Editing a nanobody against a DNA repair methyltransferase

The target was methylated-DNA--[protein]-cysteine S-methyltransferase from Alcaligenaceae.

Target sequence: MHLDYDFLSSKLGLILLATQHNTLCWLSLGEDKTVLLDELQQQYPRAVLQQNSLLNPIYAQALQQYFADATIPASLPLAPLGTPWQQRIWQELRKIPSGQHLSYSGLAERCGKPKAARAAASACAQNPISLFIPCHRIIAKSGALGGYRWGLDKKQWLLNWEKKDRA

Starting nanobody, numbered sequentially rather than by an antibody scheme: EVQLVESGGGLVQPGGSLRLSCAASGRSFSTYIIGWFRQAPGKGRELVASIYPNGMLTYYPDSVEGRFTISRDNAKRMVYLQMNSLRAEDTAVYYCAAGSSGTPIERYYYWGQGTQVTVSS

Modelled complex:
């Protein structure tokens, strides 16, 4: 298995993007390239990782769109690796509009398993494509942020950013 | 179509800093990705920084990451390269370029004339 990757710098720190067959399968956030690459390699332990500055440009363009108006193209091709349950959760996450949110139990209900809030939370925690699969839009009914794989400061920033467009 | 003029080059000691400026004129500056390239004597041009149109995404190769910072002011039609912790190997002519993709040199269509940076004690 062969993955192309590259880095961008942003207000959220470093962004690691990885594609397989020119389709995005990984997007992570962090401050250290070695840590980010180690996490990618752990997800794909047999993959050959190659840095490629010619990575498919639609994903950088989609990031530019997000940092301009807080929207993510609905038709952006994504290939996250996961179980059928994880795929269902991630598909429902993509339907949550910018500036809106659900609870974990609300997400589980939309996926047809209303008693599976803990399993939904686990699938959110294992989201391989941050931002474009917007797991940051899941918060507790109380308004508490809960968790976010890349840190609560980044989750708060994203939520605040999405509310500024009066949507 | 855009015209680019670099300024701010000069002689600096190792460990020193310089700020390069790129003034743009012509149409559609705010829609281009802007890159800074450098060319040392006898070498090809290499990308040292690029910045996407809204200024919120940037790219740096490993050789300059942490030392160079690119920024842009679309209202003033300016792009800047702050160069810190300069080394002798940073000695080159620096070019500002405008294009449609962040890294490949062949996707940069408009080029300035360059400004010399010399790092010498």
């Amino acid at each position: 298995m062969h993955l192309d990757y590259d880095f961008l710098s942003s207000k959220l720190g470093l962004i690691l993007l990885a594609t397989q067959h020119n389709t995005l399968c990984w997007l992570s956030l962090g401050e250290d390239k070695t840590v980010l690459l180690d996490e990618l390699q752990q997800q794909y332990p047999r993959a050959v990782l190659q840095q490629n500055s010619l990575l498919n440009p639609i994903y950088a363009q989609a990031l530019q769109q997000y940092f301009a108006d807080a929207t993510i193209p609905a038709s952006l091709p994504l290939a996250p690796l996961g179980t059928p349950w994880q795929q269902r959760i991630w598909q429902e996450l993509r339907k949550i509009p910018s500036g809106q949110h659900l609870s974990y139990s609300g997400l589980a209900e939309r996926c047809g398993k209303p008693k599976a809030a803990r399993a939904a939370a686990s699938a959110c925690a294992q989201n391989p494509i941050s931002l474009f699969i917007p797991c940051h839009r899941i918060i507790a009914k109380s308004g508490a942020l809960g968790g976010y794989r890349w840190g609560l400061d980044k989750k708060q920033w994203l939520l605040n950013w999405e509310k500024k467009d009066r949507a | 179509e855009v015209q680019l003029v670099e300024s701010g080059g000069g002689l600096v000691q190792p460990g020193g800093s310089l700020r390069l400026s790129c003034a743009a004129s012509g149409r559609s500056f705010s829609t281009y990705i802007i890159g800074w390239f450098r060319q040392a004597p006898g070498k090809g041009r290499e990308l040292v920084a690029s910045i996407y149109p809204n200024g919120m995404l940037t790219y740096y190769p490993d050789s300059v990451e942490g030392r160079f910072t690119i920024s842009r002011d679309n209202a003033k039609r300016m792009v800047y390269l702050q160069m810190n912790s300069l080394r002798a190997e940073d000695t080159a002519v620096y070019y500002c370029a405008a294009g449609s993709s962040g890294t490949p040199i062949e996707r940069y269509y408009y080029w300035g004339q360059g400004t010399q940076v010399t790092v010498s004690s």

Every structure and outcome here reflects a model's prediction, and none was measured in a lab.

1. Our first variant, Y52F+T58I+Y59T, was predicted to bind worse than the template, meaning the best design so far. In the binder's CDR2, Tyr52 had rested against the target's Ala60 and Gln64, Thr58 had made a backbone hydrogen bond with target Ser9, and Tyr59 had only grazed the surface. Each edit removed a hydroxyl or a ring, but the variant could not be placed reliably, so we could not tell which mattered.

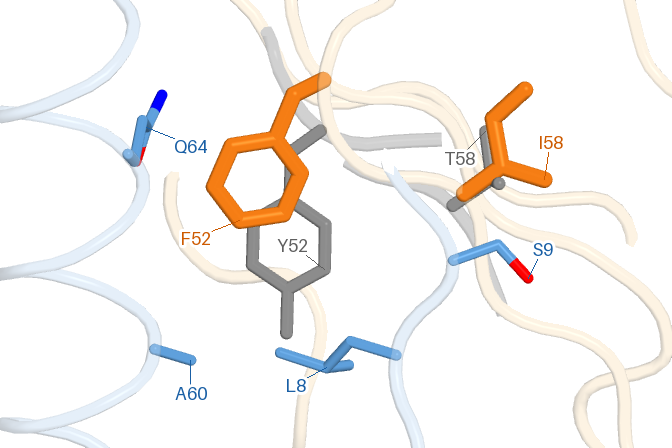
Y52F+T58I near target Leu8, Ser9, Ala60 and Gln64, with old side chains gray, new ones orange and target residues blue. Here and below, any dashes link polar atoms that lie close in one sampled model; the discussion ignores those that don't recur across predictions.

2. With T58S+Y59R, the binder ranked above the template in predicted binding. Ser58 kept the backbone bond to target Ser9, while Arg59 formed a salt bridge with target Asp6, which the tyrosine had merely brushed. Binder Tyr60 also settled against Ser9, although Thr103 lost its bond to target Ser53. Pairing opposite charges plausibly helped, and this variant became the template.

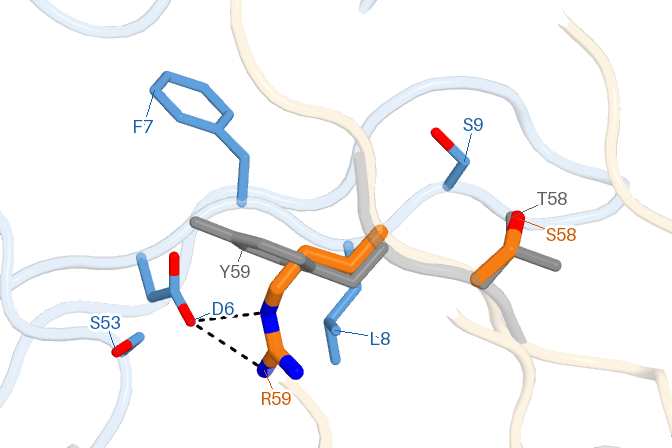
T58S+Y59R with target Asp6, Phe7, Leu8, Ser9 and Ser53.

3. When Y52F+S58W+R59Y was introduced, the model expected binding to weaken. Binder Phe52 kept the tyrosine's contacts, Trp58 spread across target Ser9, Ser10 and Lys11, and Asn54 and Met56 gained backbone bonds to the target. But position 59 gave up its salt bridge to target Asp6, and binder Tyr60 left Ser9. Those losses may have outweighed the added surface.

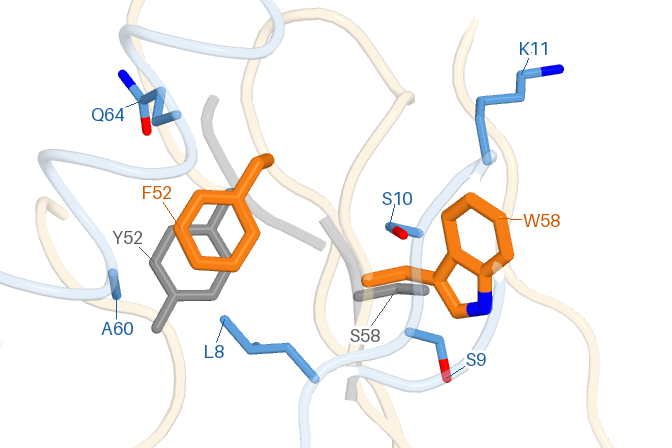
Y52F+S58W with target Leu8, Ser9, Ser10, Lys11, Ala60 and Gln64.

4. Under Y52W+M56I, predicted binding was far worse. Binder Tyr52 had lain against target Leu8, Ala60 and Gln64, and Met56 against target Phe67. No dependable complex emerged. The larger ring may have crowded the interface, or branched isoleucine may have lacked methionine's flexible reach.

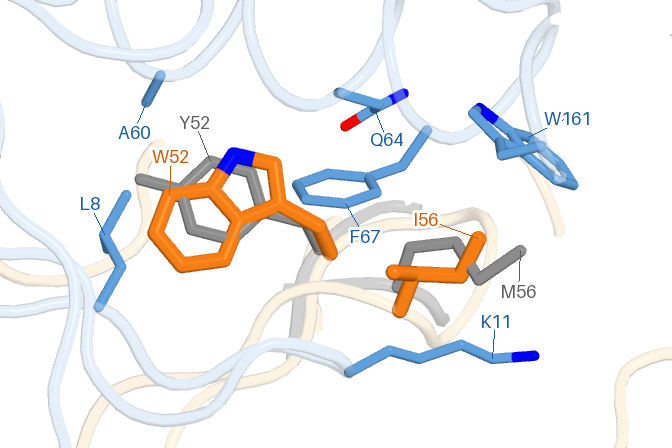
Y52W+M56I with target Leu8, Lys11, Ala60, Gln64, Phe67 and Trp161.

5. For P53M+L57F, the computed outcome was strongly negative. Binder Pro53 had hardly met the target, but Leu57 had nestled against Leu63, Gln64 and Phe67 on a target helix. The model could not settle on a binding mode. Losing proline might have loosened CDR2, or a flat ring might have fitted poorly where leucine sat.

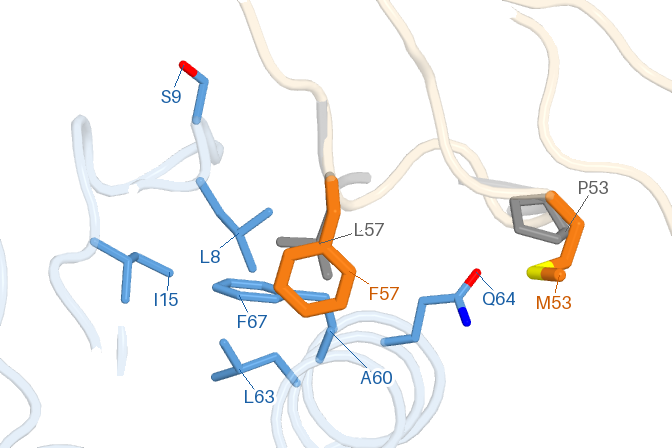
P53M+L57F, overlaid on the template's pose, near target Leu8, Leu63, Gln64 and Phe67.

6. The L57W+S58G mutant was expected to bind much less tightly than the template, and its placement was uncertain. Tryptophan put still more bulk into binder Leu57's spot on the target helix. Glycine could in principle have kept Ser58's backbone bond to target Ser9, but its flexibility may have made that pairing costlier.

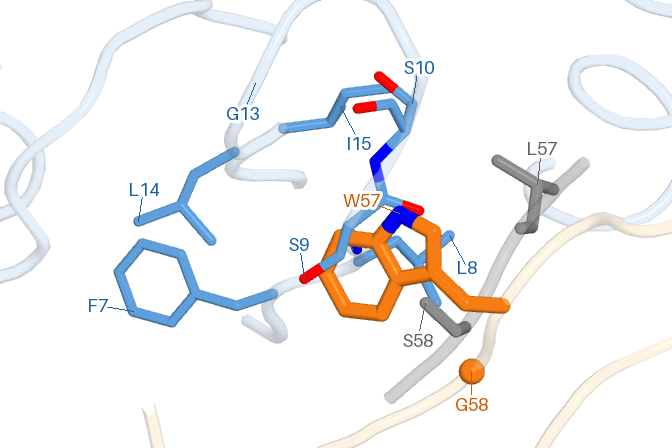
L57W+S58G, overlaid on the template's pose, near target Phe7, Leu8, Ser9, Ser10 and Ile15.

7. Y52I+R59Y+G102A came out better than the template in the prediction. Binder Ile52 left target Leu8 and Ala60 and lay against Gln64 and Phe67. Tyr59 traded the salt bridge for a hydrogen bond to target Asp6 and leaned on Leu8. In CDR3, where Gly102 had held no lasting contact, the backbone of Ala102 bonded to target Gln64.

Elsewhere, binder Ile33 reached Gln64, Asn54 switched from the target backbone at Gln64 to that at Phe67, and Met56 paired backbones with target Lys11. Binder Tyr60 left Ser9, and Asp62 lost its salt bridge to target Lys33. R59Y had also appeared in variant 3, so its value probably depended on its neighbours. All three edits were carried forward.

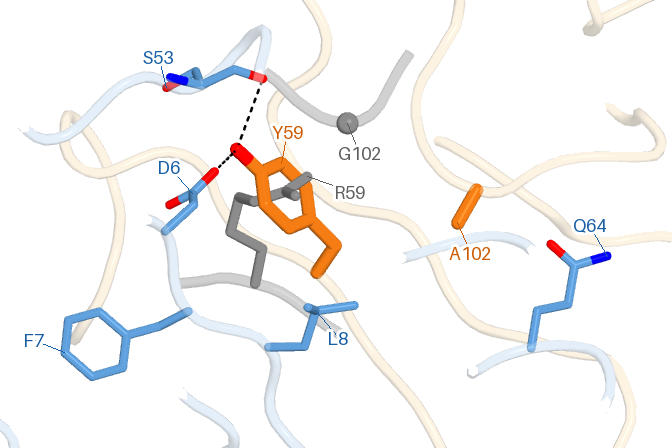
R59Y+G102A with target Asp6, Phe7, Leu8, Ser53 and Gln64.

8. With S58D+S101T, the binder ranked far below the new template in predicted binding. Binder Asp58 kept the backbone bond to target Ser9, and Thr101, like the serine before it, only skimmed target Gln64. The contacts did not explain so large a drop.

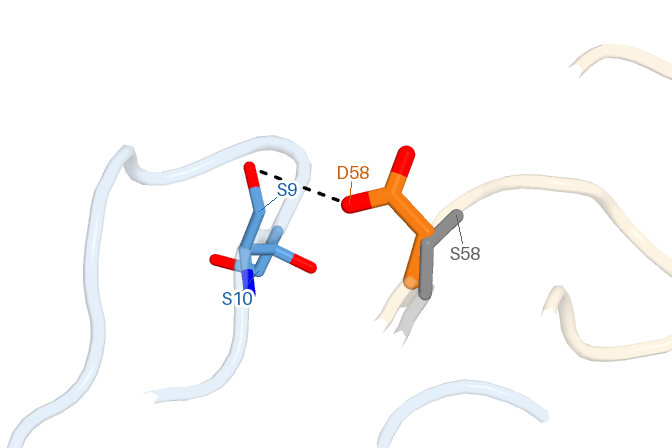
S58D beside target Ser9 and Ser10.

9. Introducing I52Y+M56F+S58T was predicted to weaken binding greatly. Binder Met56 had lain among target Lys11, Phe67, Trp157 and Trp161; Phe56 lost Trp161 and the backbone bond to Lys11, while touching Ser10. Tyr52 went back to target Ala60, and Thr58 kept the Ser9 bond. Some earlier contacts returned, but binder Ile33 left Gln64 and Leu57 left Leu8 and Ser10. The changes seemed to undo much of the fit reached in variant 7.

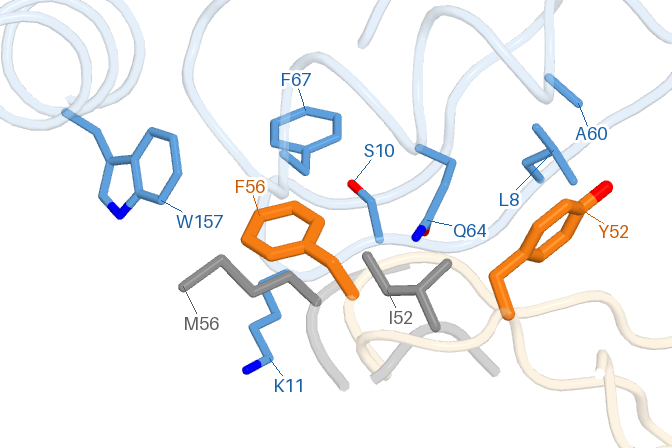
I52Y+M56F with target Leu8, Ser10, Lys11, Ala60, Gln64, Phe67 and Trp157.

10. Under M56W+S101T, modelled binding was much poorer, with no trustworthy arrangement of the two proteins. Binder Met56's place among the target's aromatic rings may have been too tight for a rigid indole. Ser101 had been peripheral, but S101T had also been part of variant 8, so we could not dismiss it.

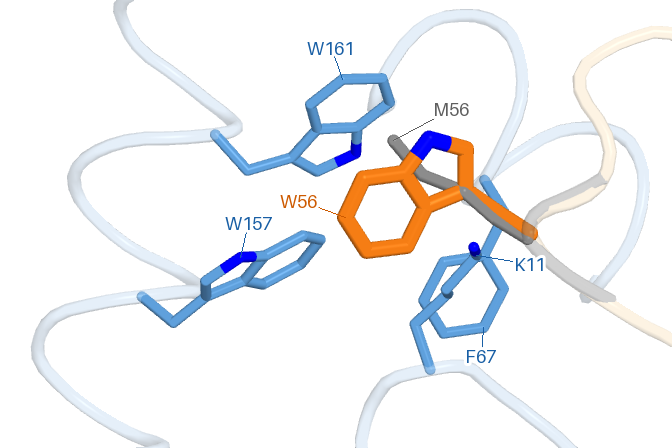
M56W with target Lys11, Phe67, Trp157 and Trp161.

11. The computed result for L57T+S58H was sharply unfavourable, and the binder found no convincing position. Its Leu57 had spanned Leu8 and Ser10 on the target strand and Leu63, Gln64 and Phe67 on the helix. Shorter, polar threonine probably could not fill that space, while histidine added bulk beside the backbone bond to target Ser9.

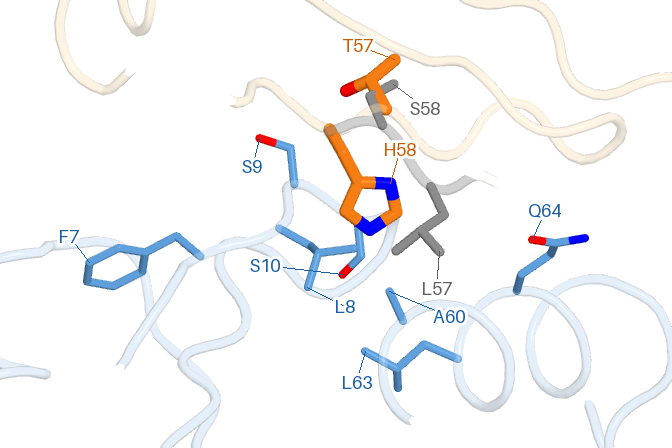
L57T+S58H, overlaid on the template's pose, near target Leu8, Ser9, Ser10, Leu63 and Gln64.

12. The M56F+S58T+R107G mutant was expected to bind less well than the template. Binder Phe56 kept the Lys11 backbone bond this time and reached target Ser10 and Leu12, but again missed Trp161. Thr58 held the Ser9 bond, Leu57 lost target Ser10, and CDR3 position 107 made no lasting contact as either residue. The drop was milder than in variant 9, hinting that Ile52 helped, though R107G clouded the comparison.

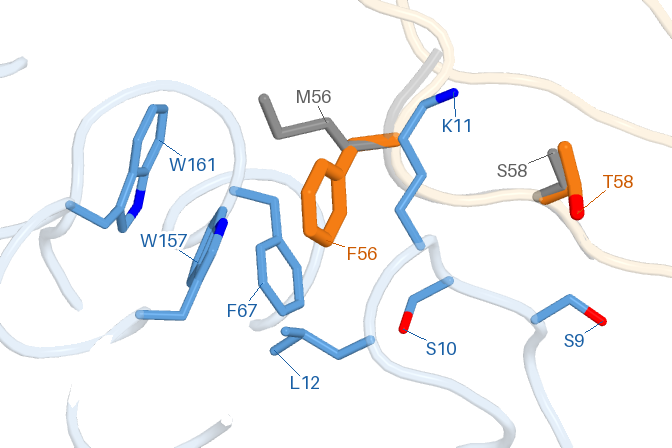
M56F+S58T with target Ser9, Ser10, Lys11, Leu12, Phe67, Trp157 and Trp161.

13. I52F+Y59H fared far worse than the template in the prediction. Binder His59 preserved the hydrogen bond to target Asp6 and the contact with Leu8, while Phe52 exchanged target Phe67 for Ala60. As in variant 9, the bonds to target Lys33 and Ser53 returned, but binder Ile33 left Gln64, and position 56 lost Trp161 and its Lys11 backbone bond. Here Met56 itself was unedited, suggesting that a ring at 52 shifted the whole binder.

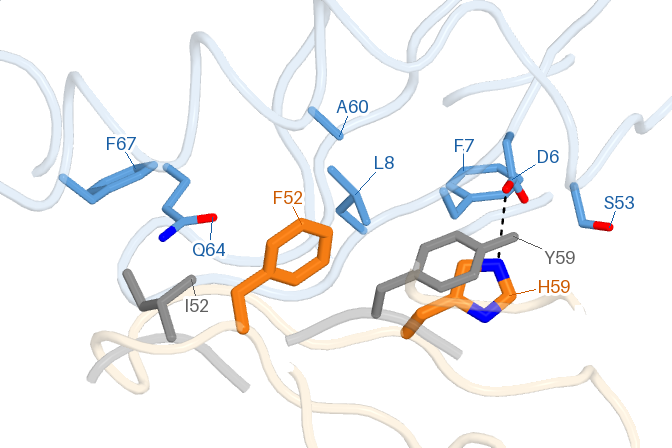
I52F+Y59H with target Asp6, Leu8, Ala60, Gln64 and Phe67.

14. With P104G+I105R, the binder ranked above the template in predicted binding. In CDR3, Pro104 had touched the target's Pro57, whereas Gly104 made no steady contact, and neither residue at 105 did. Binder Ala102 now pressed against target Gln64, while Ile52 drew away from Gln64 and Phe67. The contacts offered little explanation, though a freer loop may have seated Ala102 better. This variant became the template.

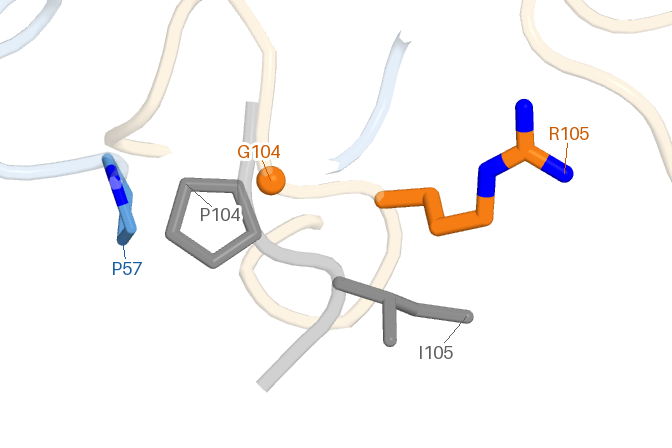
P104G+I105R near target Pro57.

15. When N54V+S58L was introduced, binding was expected to fall steeply, and the model gave no reliable complex. Binder Asn54 had hydrogen-bonded to the backbone of target Phe67, which a valine side chain cannot do. Leucine also placed a larger, greasy group beside the bond to target Ser9. Either could have been responsible.

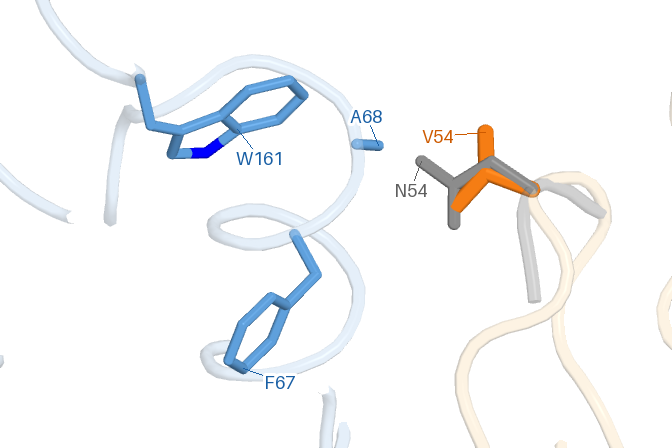
N54V, overlaid on the template's pose, near target Phe67, Ala68 and Trp161.

16. Under I33M+Y59L, predicted binding was far worse, and the docking was unresolved. Ile33, in the binder's CDR1, had rested on target Gln64, and Tyr59 had engaged target Asp6 and Leu8. Leucine offered no hydrogen-bond donor for the aspartate, and methionine may have sat less snugly on Gln64.

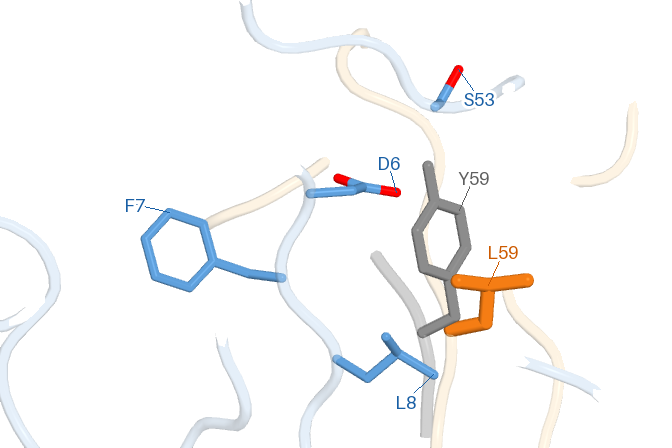
Y59L with target Asp6, Phe7, Leu8 and Ser53.

The best design overall was variant 14, which carried Y52I+T58S+G102A+P104G+I105R relative to the start, with position 59 back at tyrosine. It was predicted to bind far better than the starting nanobody, through a confidently modelled interface.

Final sequence: EVQLVESGGGLVQPGGSLRLSCAASGRSFSTYIIGWFRQAPGKGRELVASIIPNGMLSYYPDSVEGRFTISRDNAKRMVYLQMNSLRAEDTAVYYCAAGSSATGRERYYYWGQGTQVTVSS

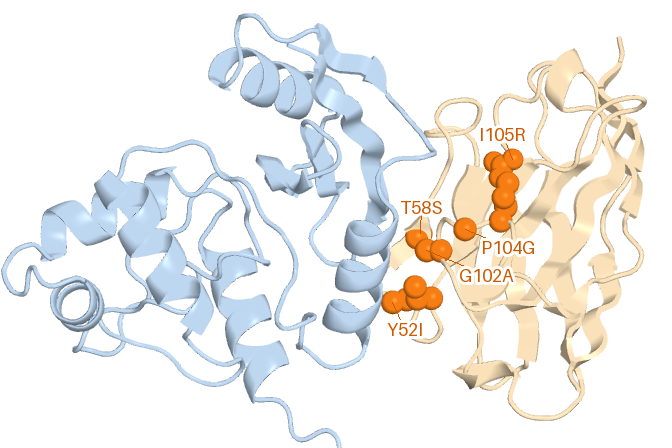
The whole final complex, with the target pale blue, the binder pale orange and side chains that differ from the start as orange spheres.

So what did this target want? Because edits always came in groups, these preferences were inferences. Above all, the predictions favored a CDR2 running along the target's strand, with binder Met56 and Ser58 pairing backbones with Lys11 and Ser9. They favored flexible methionine at 56, reaching target Phe67, Trp157 and Trp161, and leucine at 57, bridging strand and helix. Small, neutral serine suited 58. Hydrogen-bond donors suited 54 and 59: asparagine for the backbone of target Phe67, and tyrosine for Asp6, with its ring on Leu8.

Target Gln64 was the other focus, met by binder Ile33 and by the backbones of Ser100 and Ala102. Nearby, binder Thr103 rested on target Ala60, and at the edge, framework Glu65 formed a salt bridge with target Lys33. The predictions also favored isoleucine at 52, and glycine and arginine together at 104 and 105, although none touched the target steadily in the end.

What the predictions argued against was a ring at 52 once isoleucine was in place, rings or branching at 56, aromatic or short polar residues at 57, bulk, charge or glycine at 58, and side chains unable to hydrogen-bond at 54 or 59.